Designing a minibinder against urease accessory protein UreE

The target is UreE from Alphaproteobacteria, an accessory protein that helps supply urease with nickel. The binding site is a largely nonpolar face of one helix, together with the neighboring strands and loops. All structures and binding effects described here are computed, and none has been measured.

The target sequence, possibly a single domain of the protein: MILIETVIGDMREPELAAQLHRLEHADAVDTVTLGSADLARRRLRVTSERGADVAIALPRDVVLFNGAVLQLDDSHALIVRAAPTDWLRIIPHGAAAALELGYHAGNLHWRVRFAGSELLVAMDGPRAAYRARIARLVDDGLVTIAETASA

The starting binder, 94 residues long: NSNIMSGGEARRLHRRLLRENKENIRRIFREHGLSEEQIEEAVELLEEFLRKVFERTNDRKEVIAAMIRFIMYLMNYAKGDMERDDFLEEFLGR

Backbone model:
């Protein structure tokens, strides 16, 4: 188990980038890939891409972000990579449908963005689970679920 | 730009959106168990929101997008699931 209690810095900083470049050539850089929900957390336990058991326990004033360096020494690095956000695109057919859709999205605590009059729902779990939650709205013709858009 | 409305077109859309969405709010809020006081506040907020939107734009697409966004948050605000100051600042400039 690896315990992470701080963030060393951003991999884009020149000195860190140079060290990481050398370590990449030595095949010594490991990655934790985190979705947006996990990036917002200060306490979580994850498996790295190379199989390390990583326990993250950060102070309240420290945040995770894409490119955060968690470990760095002469022979090893561990960095954070943000997973692409999978967006469920939902098209309400009229204002009444939009009101109903907003009600359910709020009750379900969905993270949302807008593209015109369309709702984009950030998925942090299976697409089928999200679709099932609004199946009645789809079946009643109030909304249409469109293609998934990656952020 | 086919989305830019004349003054007459904008006034007709404003009246239609107001009428239709007052009806939607009353029906759907009641269906989900919200009180008449919550409905009255939501209707008042809708009136202020649409007035402000039509004051700043005559672009039909912008009006519809703004209204859909407002509507998505309105019931959650009325239920107390969204902070009052955040909602008022976001949609009403208060």
């Amino acid at each position: 188990m690896i315990l992470i209690e701080t963030v060393i810095g951003d991999m884009r900083e020149p000195e860190l980038a140079a060290q990481l470049h050398r370590l990449e050539h030595a095949d010594a850089v490991d990655t934790v890939t985190l979705g947006s929900a996990d990036l917002a957390r200060r306490r979580l336990r994850v498996t790295s891409e190379r199989g390390a058991d990583v326990a993250i326990a950060l102070p309240r004033d420290v945040v995770l972000f894409n490119g955060a360096v968690l470990q760095l020494d002469d022979s090893h690095a561990l960095i954070v990579r943000a997973a692409p956000t999978d967006w469920l695109r939902i098209i309400p057919h009229g204002a009444a449908a939009a009101l109903e859709l907003g009600y359910h999205a709020g009750n379900l605590h969905w993270r949302v963005r807008f593209a015109g009059s369309e709702l984009l729902v950030a998925m942090d779990g299976p697409r089928a689970a999200y679709r099932a939650r609004i199946a009645r709205l789809v079946d009643d013709g109030l909304v249409t679920i469109a293609e998934t858009a990656s952020a | 730009n086919s989305n830019i409305m004349s003054g007459g077109e904008a006034r007709r859309l404003h009246r239609r959106l107001l009428r239709e969405n007052k009806e939607n709010i009353r029906r759907i809020f009641r269906e989900h168990g919200l009180s008449e006081e919550q409905i009255e506040e939501a209707v008042e907020l809708l009136e202020e929101f649409l007035r402000k939107v039509f004051e700043r734009t005559n672009d039909r697409k912008e009006v519809i997008a703004a209204m859909i966004r407002f509507i998505m948050y309105l019931m959650n605000y009325a239920k107390g699931d969204m902070e009052r100051d955040d909602f008022l600042e976001e949609f009403l400039g208060r």

The binder's first and third helices lie against a target surface that includes Ala96, Leu99, Tyr103 and Phe114. Each trial mutates the baseline, meaning the best binder so far, and is compared with it.

In the starting binder, Glu31 sits near the like-charged target Glu100, Arg69 rests on target Phe114, and Lys79 touches target Tyr103 while hydrogen bonding to Asn107. Do Glu31Pro, Arg69Lys and Lys79Leu strengthen the predicted hold on the target? No, modelled binding gets weaker, and the variant cannot be placed reliably. Proline may disturb the first helix, and leucine cannot make the hydrogen bond, but their effects cannot be separated.

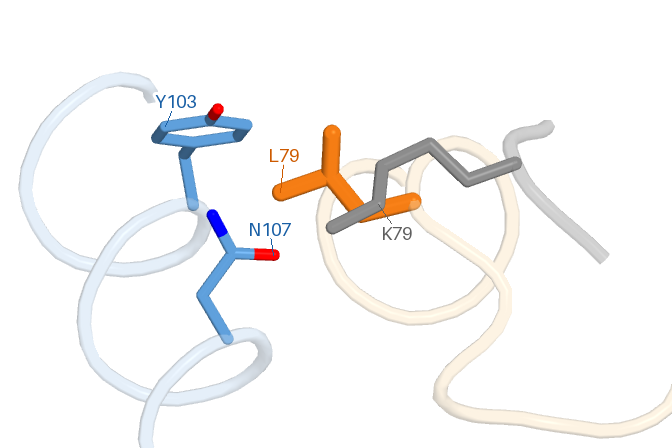
Lys79Leu is overlaid on the baseline pose near target Tyr103 and Asn107, with the old side chain gray, the new one orange and target residues blue. These views use one predicted model apiece and draw its polar contacts as dashes; the description keeps to bonds found in a majority of the models.

Binder Met67, in the third helix, grazes target Ala95. Does Met67Leu leave binding unchanged? No, predicted binding goes down, with no dependable arrangement of the two proteins. So marginal a contact does not explain the loss.

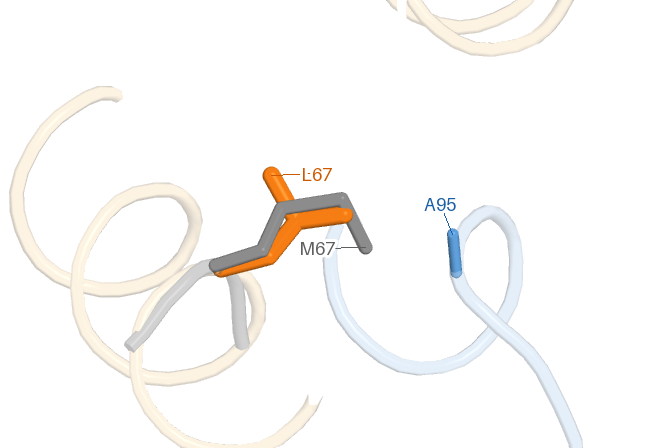
Met67Leu is overlaid on the baseline pose beside target Ala95.

Binder Ile71 lies against target Ala98 and Leu99, Tyr73 against target Phe114, and Glu31 near target Glu100. Does binding survive Glu31Trp, Ile71Thr and Tyr73His intact? No, it is predicted to weaken, and the binder's placement is uncertain. Threonine and histidine may be too polar for these greasy neighbors, although the tryptophan could also be responsible.

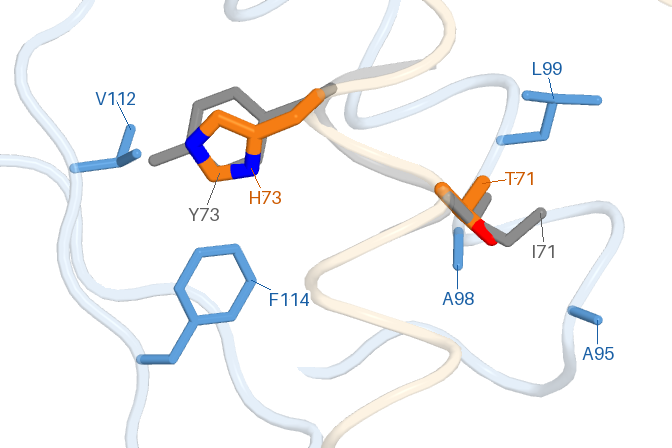
Ile71Thr and Tyr73His are overlaid on the baseline pose near target Ala98, Leu99 and Phe114.

Binder Arg27 brushes target Ala96 from the first helix, while Glu31 and Arg69 face target Glu100 and Phe114. Is it correct to say that the Arg27Tyr, Glu31Arg and Arg69Met variant outperforms the baseline? Incorrect; it is predicted to underperform, and no convincing complex emerges. Reversing the charge beside target Glu100 looks sensible, but is not enough in this combination.

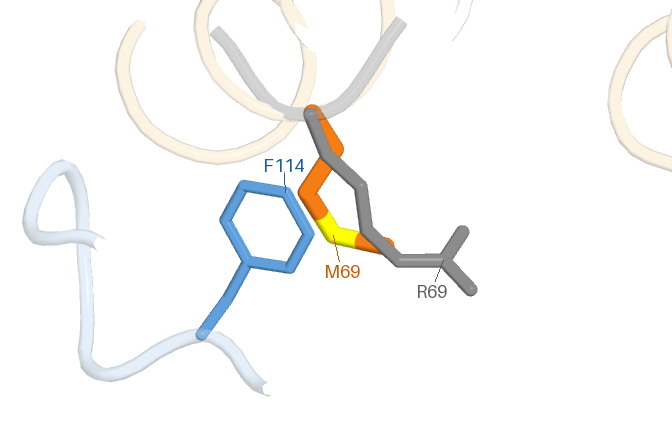
Arg69Met is overlaid on the baseline pose beside target Phe114.

Binder Asn21 just reaches target Ala95, Glu31 neighbors target Glu100, and Met75 leans on target Tyr103. Are Asn21Trp, Glu31Asn and Met75Trp together positive, negative or null for predicted affinity? Negative, most likely. The new contacts are uncertain, but two large indole rings may be hard to accommodate against the target helix.

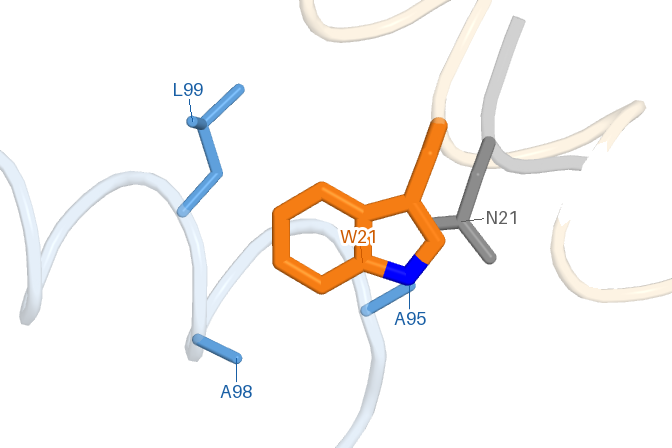
Asn21Trp is shown with target Ala95, Ala98 and Leu99.

Binder Ile25 skims target Leu99, while Arg69 and Met75 meet the rings of target Phe114 and Tyr103. Do Ile25Trp, Arg69Phe and Met75Trp tighten the binder's grip? No, predicted binding gets weaker, without a trustworthy bound structure. Crowding is again plausible, though neither trial containing Met75Trp isolates it.

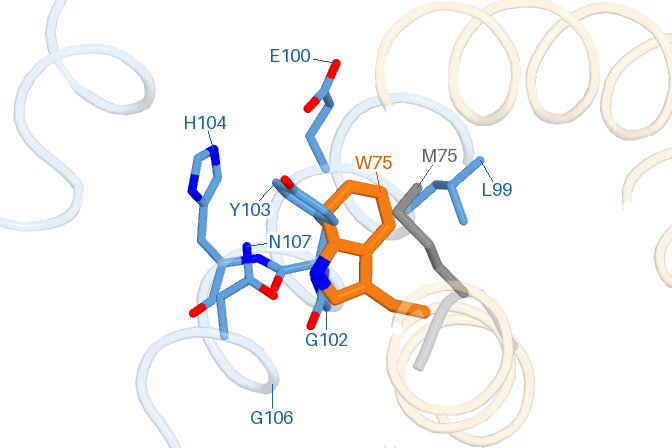
Met75Trp is overlaid on the baseline pose near target Leu99, Gly102 and Tyr103.

Binder Arg69 lays its long side chain on target Phe114. Does Arg69Leu alone leave binding unchanged? No, computed binding goes down, and the docking is unresolved. Shorter, branched leucine may fit the ring less well in this baseline, so an aromatic neighbor does not automatically call for a more hydrophobic residue.

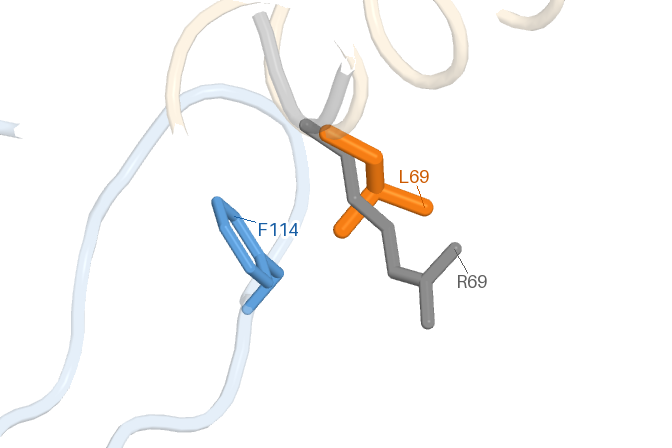
Arg69Leu is overlaid on the baseline pose beside target Phe114.

Binder Ile71 contacts target Ala98 and Leu99 from the third helix. Does binding survive Ile71Met intact? Yes, and it is predicted to improve greatly, making this variant the baseline. Met71 touches target Ala95 and Leu99. Binder Ile68 gains target Gly94, and binder Met72 trades target Gly102 for Ser117 and Glu118. Isoleucine branches next to the backbone, whereas methionine is longer and more flexible, which probably lets the helices settle together more comfortably.

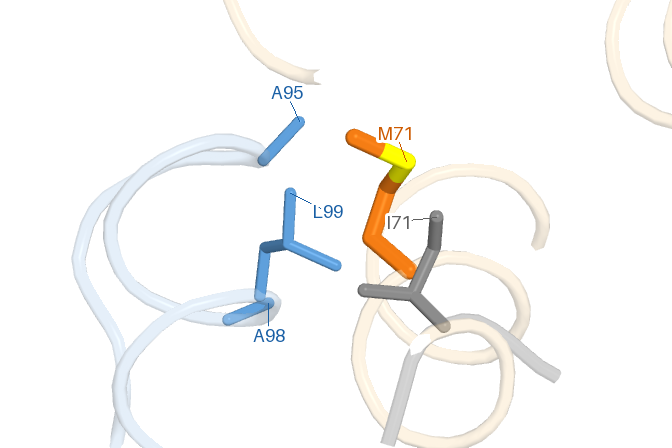
Ile71Met is shown with target Ala95, Ala98 and Leu99.

Binder Phe29 grazes target Leu99, His32 hydrogen bonds to target Glu100 and touches Tyr103, and binder Tyr73 meets target Phe114. Does the Phe29Ile, His32Phe and Tyr73Leu variant outperform the baseline? No, it is predicted to underperform. Phe32 keeps target Tyr103 but loses the hydrogen bond, and neither Ile29 nor Leu73 makes a lasting contact. The binder shifts, gaining a salt bridge from its Arg27 to target Glu100 while its Ile68 leaves target Gly94 and Ser117. The losses appear to outweigh the gains.

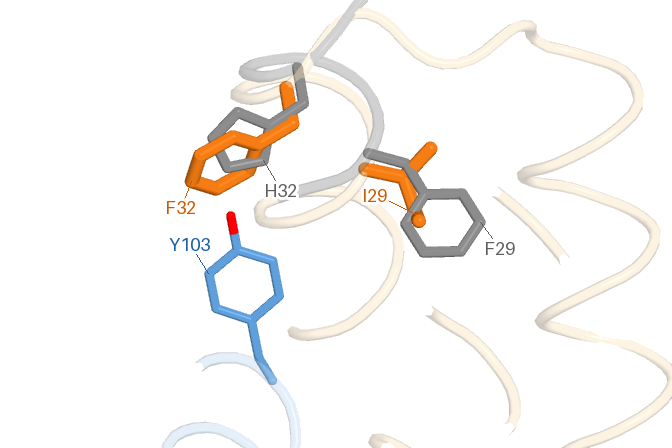
His32Phe and Phe29Ile appear with target Tyr103, the old binder overlaid on the new pose.

Binder Met71 nestles against target Ala95 and Leu99. Is Met71Trp positive, negative or null for predicted affinity? Strongly negative, most likely. No reliable complex forms in the prediction, suggesting that a rigid double ring cannot fit where a slender chain does.

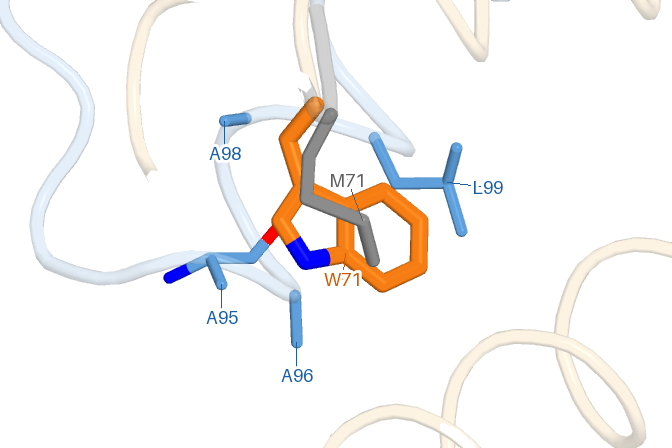
Met71Trp is overlaid on the baseline pose near target Ala95, Ala98 and Leu99.

Binder Met71 covers target Ala95 and Leu99, and one turn along, Met75 spans target Leu99 and Tyr103. Do Met71Tyr and Met75Trp strengthen the hold? No, predicted binding gets much weaker, and the binder has no clear placement. This fits a preference for flexible chains over bulky rings here, although the two effects are mixed.

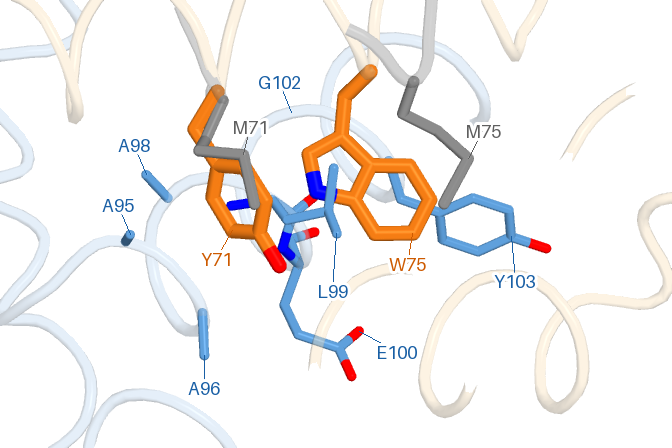
Met71Tyr and Met75Trp are overlaid on the baseline pose near target Ala95, Leu99 and Tyr103.

Binder Ile68 now touches target Gly94 and Ser117, and Arg69 touches target Gly116. Do Ile68Thr and Arg69Glu leave binding unchanged? Yes, predicted binding is about the same, and the baseline stays. Both new residues reach target Phe114, Thr68 keeps target Ser117, and binder Asn76 regains a hydrogen bond to the backbone of target Gly102. With Met71 present, these positions facing the target's loops seem to tolerate polar side chains, unless opposing effects cancel.

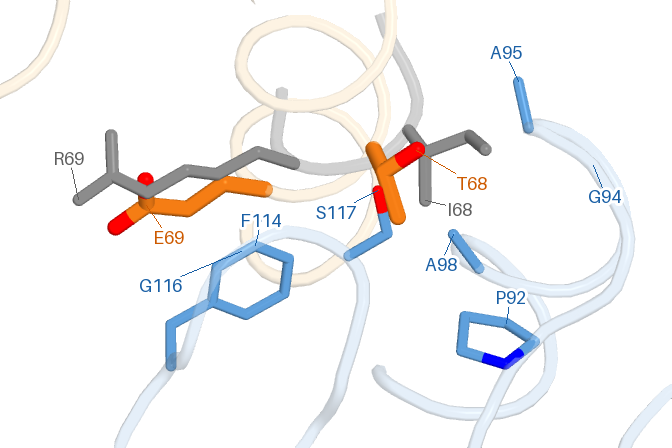
Ile68Thr and Arg69Glu are shown with target Gly94, Phe114, Gly116 and Ser117.

In the baseline, Asn76 only brushes target Gly102, while Lys79 contacts target Tyr103 and hydrogen bonds to Asn107. Does binding survive Asn76Leu and Lys79Asn intact? Yes, and it improves in the prediction, so both are carried forward. Leu76 lies against target Gly102 and Phe114, Asn79 preserves both of lysine's interactions, and binder Asp81 reaches target Gly106. Leucine plausibly fills the hollow over Gly102, which has no side chain, but the gain belongs to the pair.

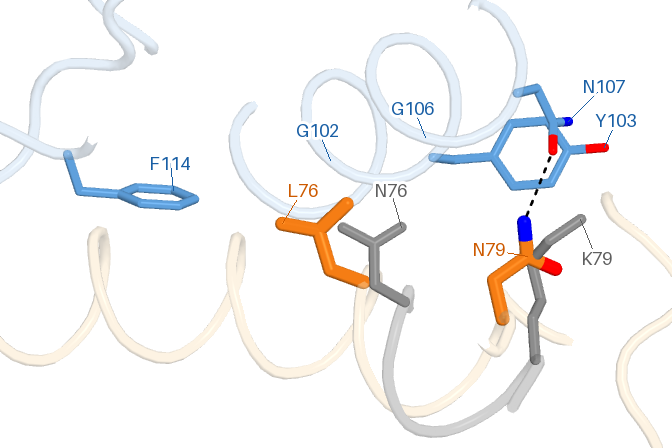
Lys79Asn and Asn76Leu are shown with target Gly102, Tyr103, Asn107 and Phe114.

On the binder's first helix, Asn21 skims target Ala95 and Asn24 rests on target Ala96. Is it correct to say that the Asn21Glu and Asn24Glu variant outperforms the baseline? Incorrect; predicted performance is on par, and neither mutation is kept. Glu21 touches target Ala96 and Leu99, while Glu24 approaches the like-charged target Glu100. The binder slides, its Ile28 exchanging its former partners for target Tyr103. New contacts may roughly offset the lost ones and the repulsion.

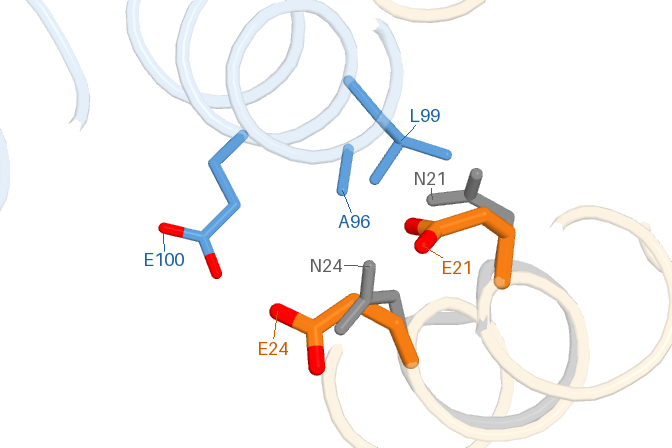
Asn24Glu and Asn21Glu appear with target Ala96, Leu99 and Glu100, the old binder overlaid on the new pose.

Binder Tyr73 sits against target Phe114. Is Tyr73Gly positive, negative or null for predicted affinity? Strongly negative, most likely. Gly73 has no consistent target partner, and the binder docks differently. Removing the ring and making the helix more flexible may unsettle this particular baseline.

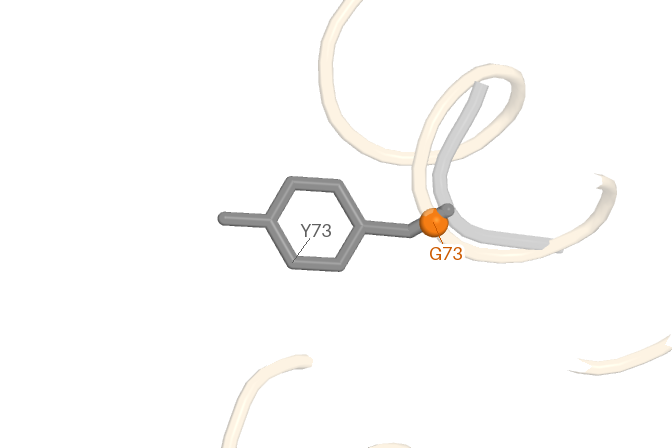
Tyr73Gly is shown with the old binder overlaid on the new pose.

Binder Ile28 touches target Ala96, Leu99 and Glu100, and Met71 touches target Ala95 and Leu99. Do Ile28Lys and Met71Ile strengthen the hold? No, predicted binding gets far weaker. Lys28 keeps target Leu99 and forms a salt bridge with Glu100, while binder Ile71 reaches only target Leu99. Given the earlier single mutation at position 71, losing methionine is a likely cause, and the salt bridge does not compensate.

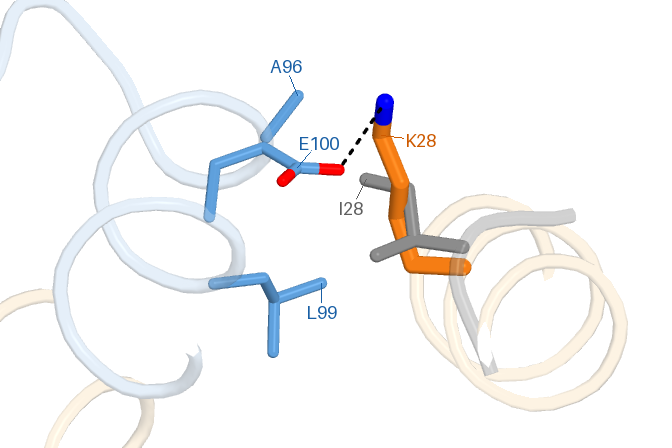
Ile28Lys is shown with target Ala96, Leu99 and Glu100.

Binder Tyr73 meets target Phe114, Asn79 touches target Tyr103 and hydrogen bonds to Asn107, and binder Asp81, in the following loop, rests on target Gly106. Do Tyr73Gly, Asn79Val and Asp81Ala leave binding unchanged? No, predicted binding goes up, and all three enter the baseline. Val79 gives up the hydrogen bond but covers target Tyr103 and Gly106, and Ala81 stays on that glycine. Gly73 hardly reaches target Phe114, which binder Met82 and Phe91 now contact. Small nonpolar residues may let the loop settle closer while others take over from the tyrosine. That could explain why Tyr73Gly is tolerated here though harmful alone.

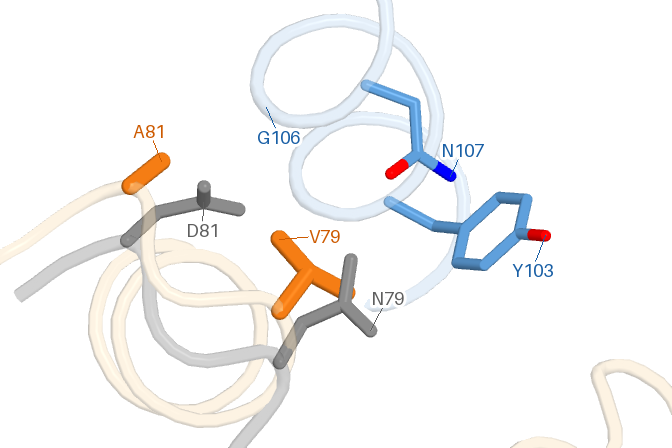
Asn79Val and Asp81Ala are shown with target Tyr103, Gly106 and Asn107.

This variant is the best overall and is predicted to bind far better than the start, from which it differs by Ile71Met, Tyr73Gly, Asn76Leu, Lys79Val and Asp81Ala.

Its sequence: NSNIMSGGEARRLHRRLLRENKENIRRIFREHGLSEEQIEEAVELLEEFLRKVFERTNDRKEVIAAMIRFMMGLMLYAVGAMERDDFLEEFLGR

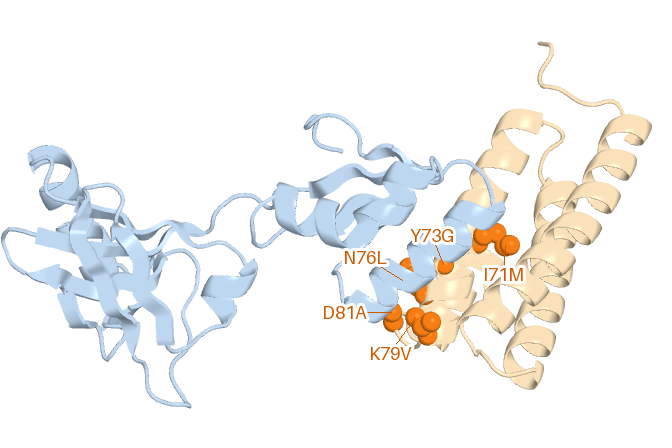
The final complex shows the target in pale blue and the binder in pale orange, with side chains that differ from the start as orange spheres.

The predictions favor a binder whose third helix presents a mostly aliphatic face to this target. The clearest preference is for flexible methionine at binder position 71, against target Ala95 and Leu99. Beside it, binder Met72 bridges target Ala98 and the strands around Phe114, and binder Met75 spans target Leu99, Gly102 and Tyr103. Leucine at 76, valine at 79 and alanine at 81, each favored as part of a combination, cover target Gly102 and Gly106. The first helix adds Ile28 against target Ala96 and Leu99, and a hydrogen bond from His32 to target Glu100.

The predictions disfavor bulky rings or isoleucine at binder position 71, and possibly tryptophan at 75, which is never tested alone. Leucine at 67 or 69 also fares poorly in the starting binder. Binder Tyr73 is best kept unless other side chains take its place on target Phe114, and a new salt bridge to target Glu100 is not expected to make up for poorer nonpolar fit.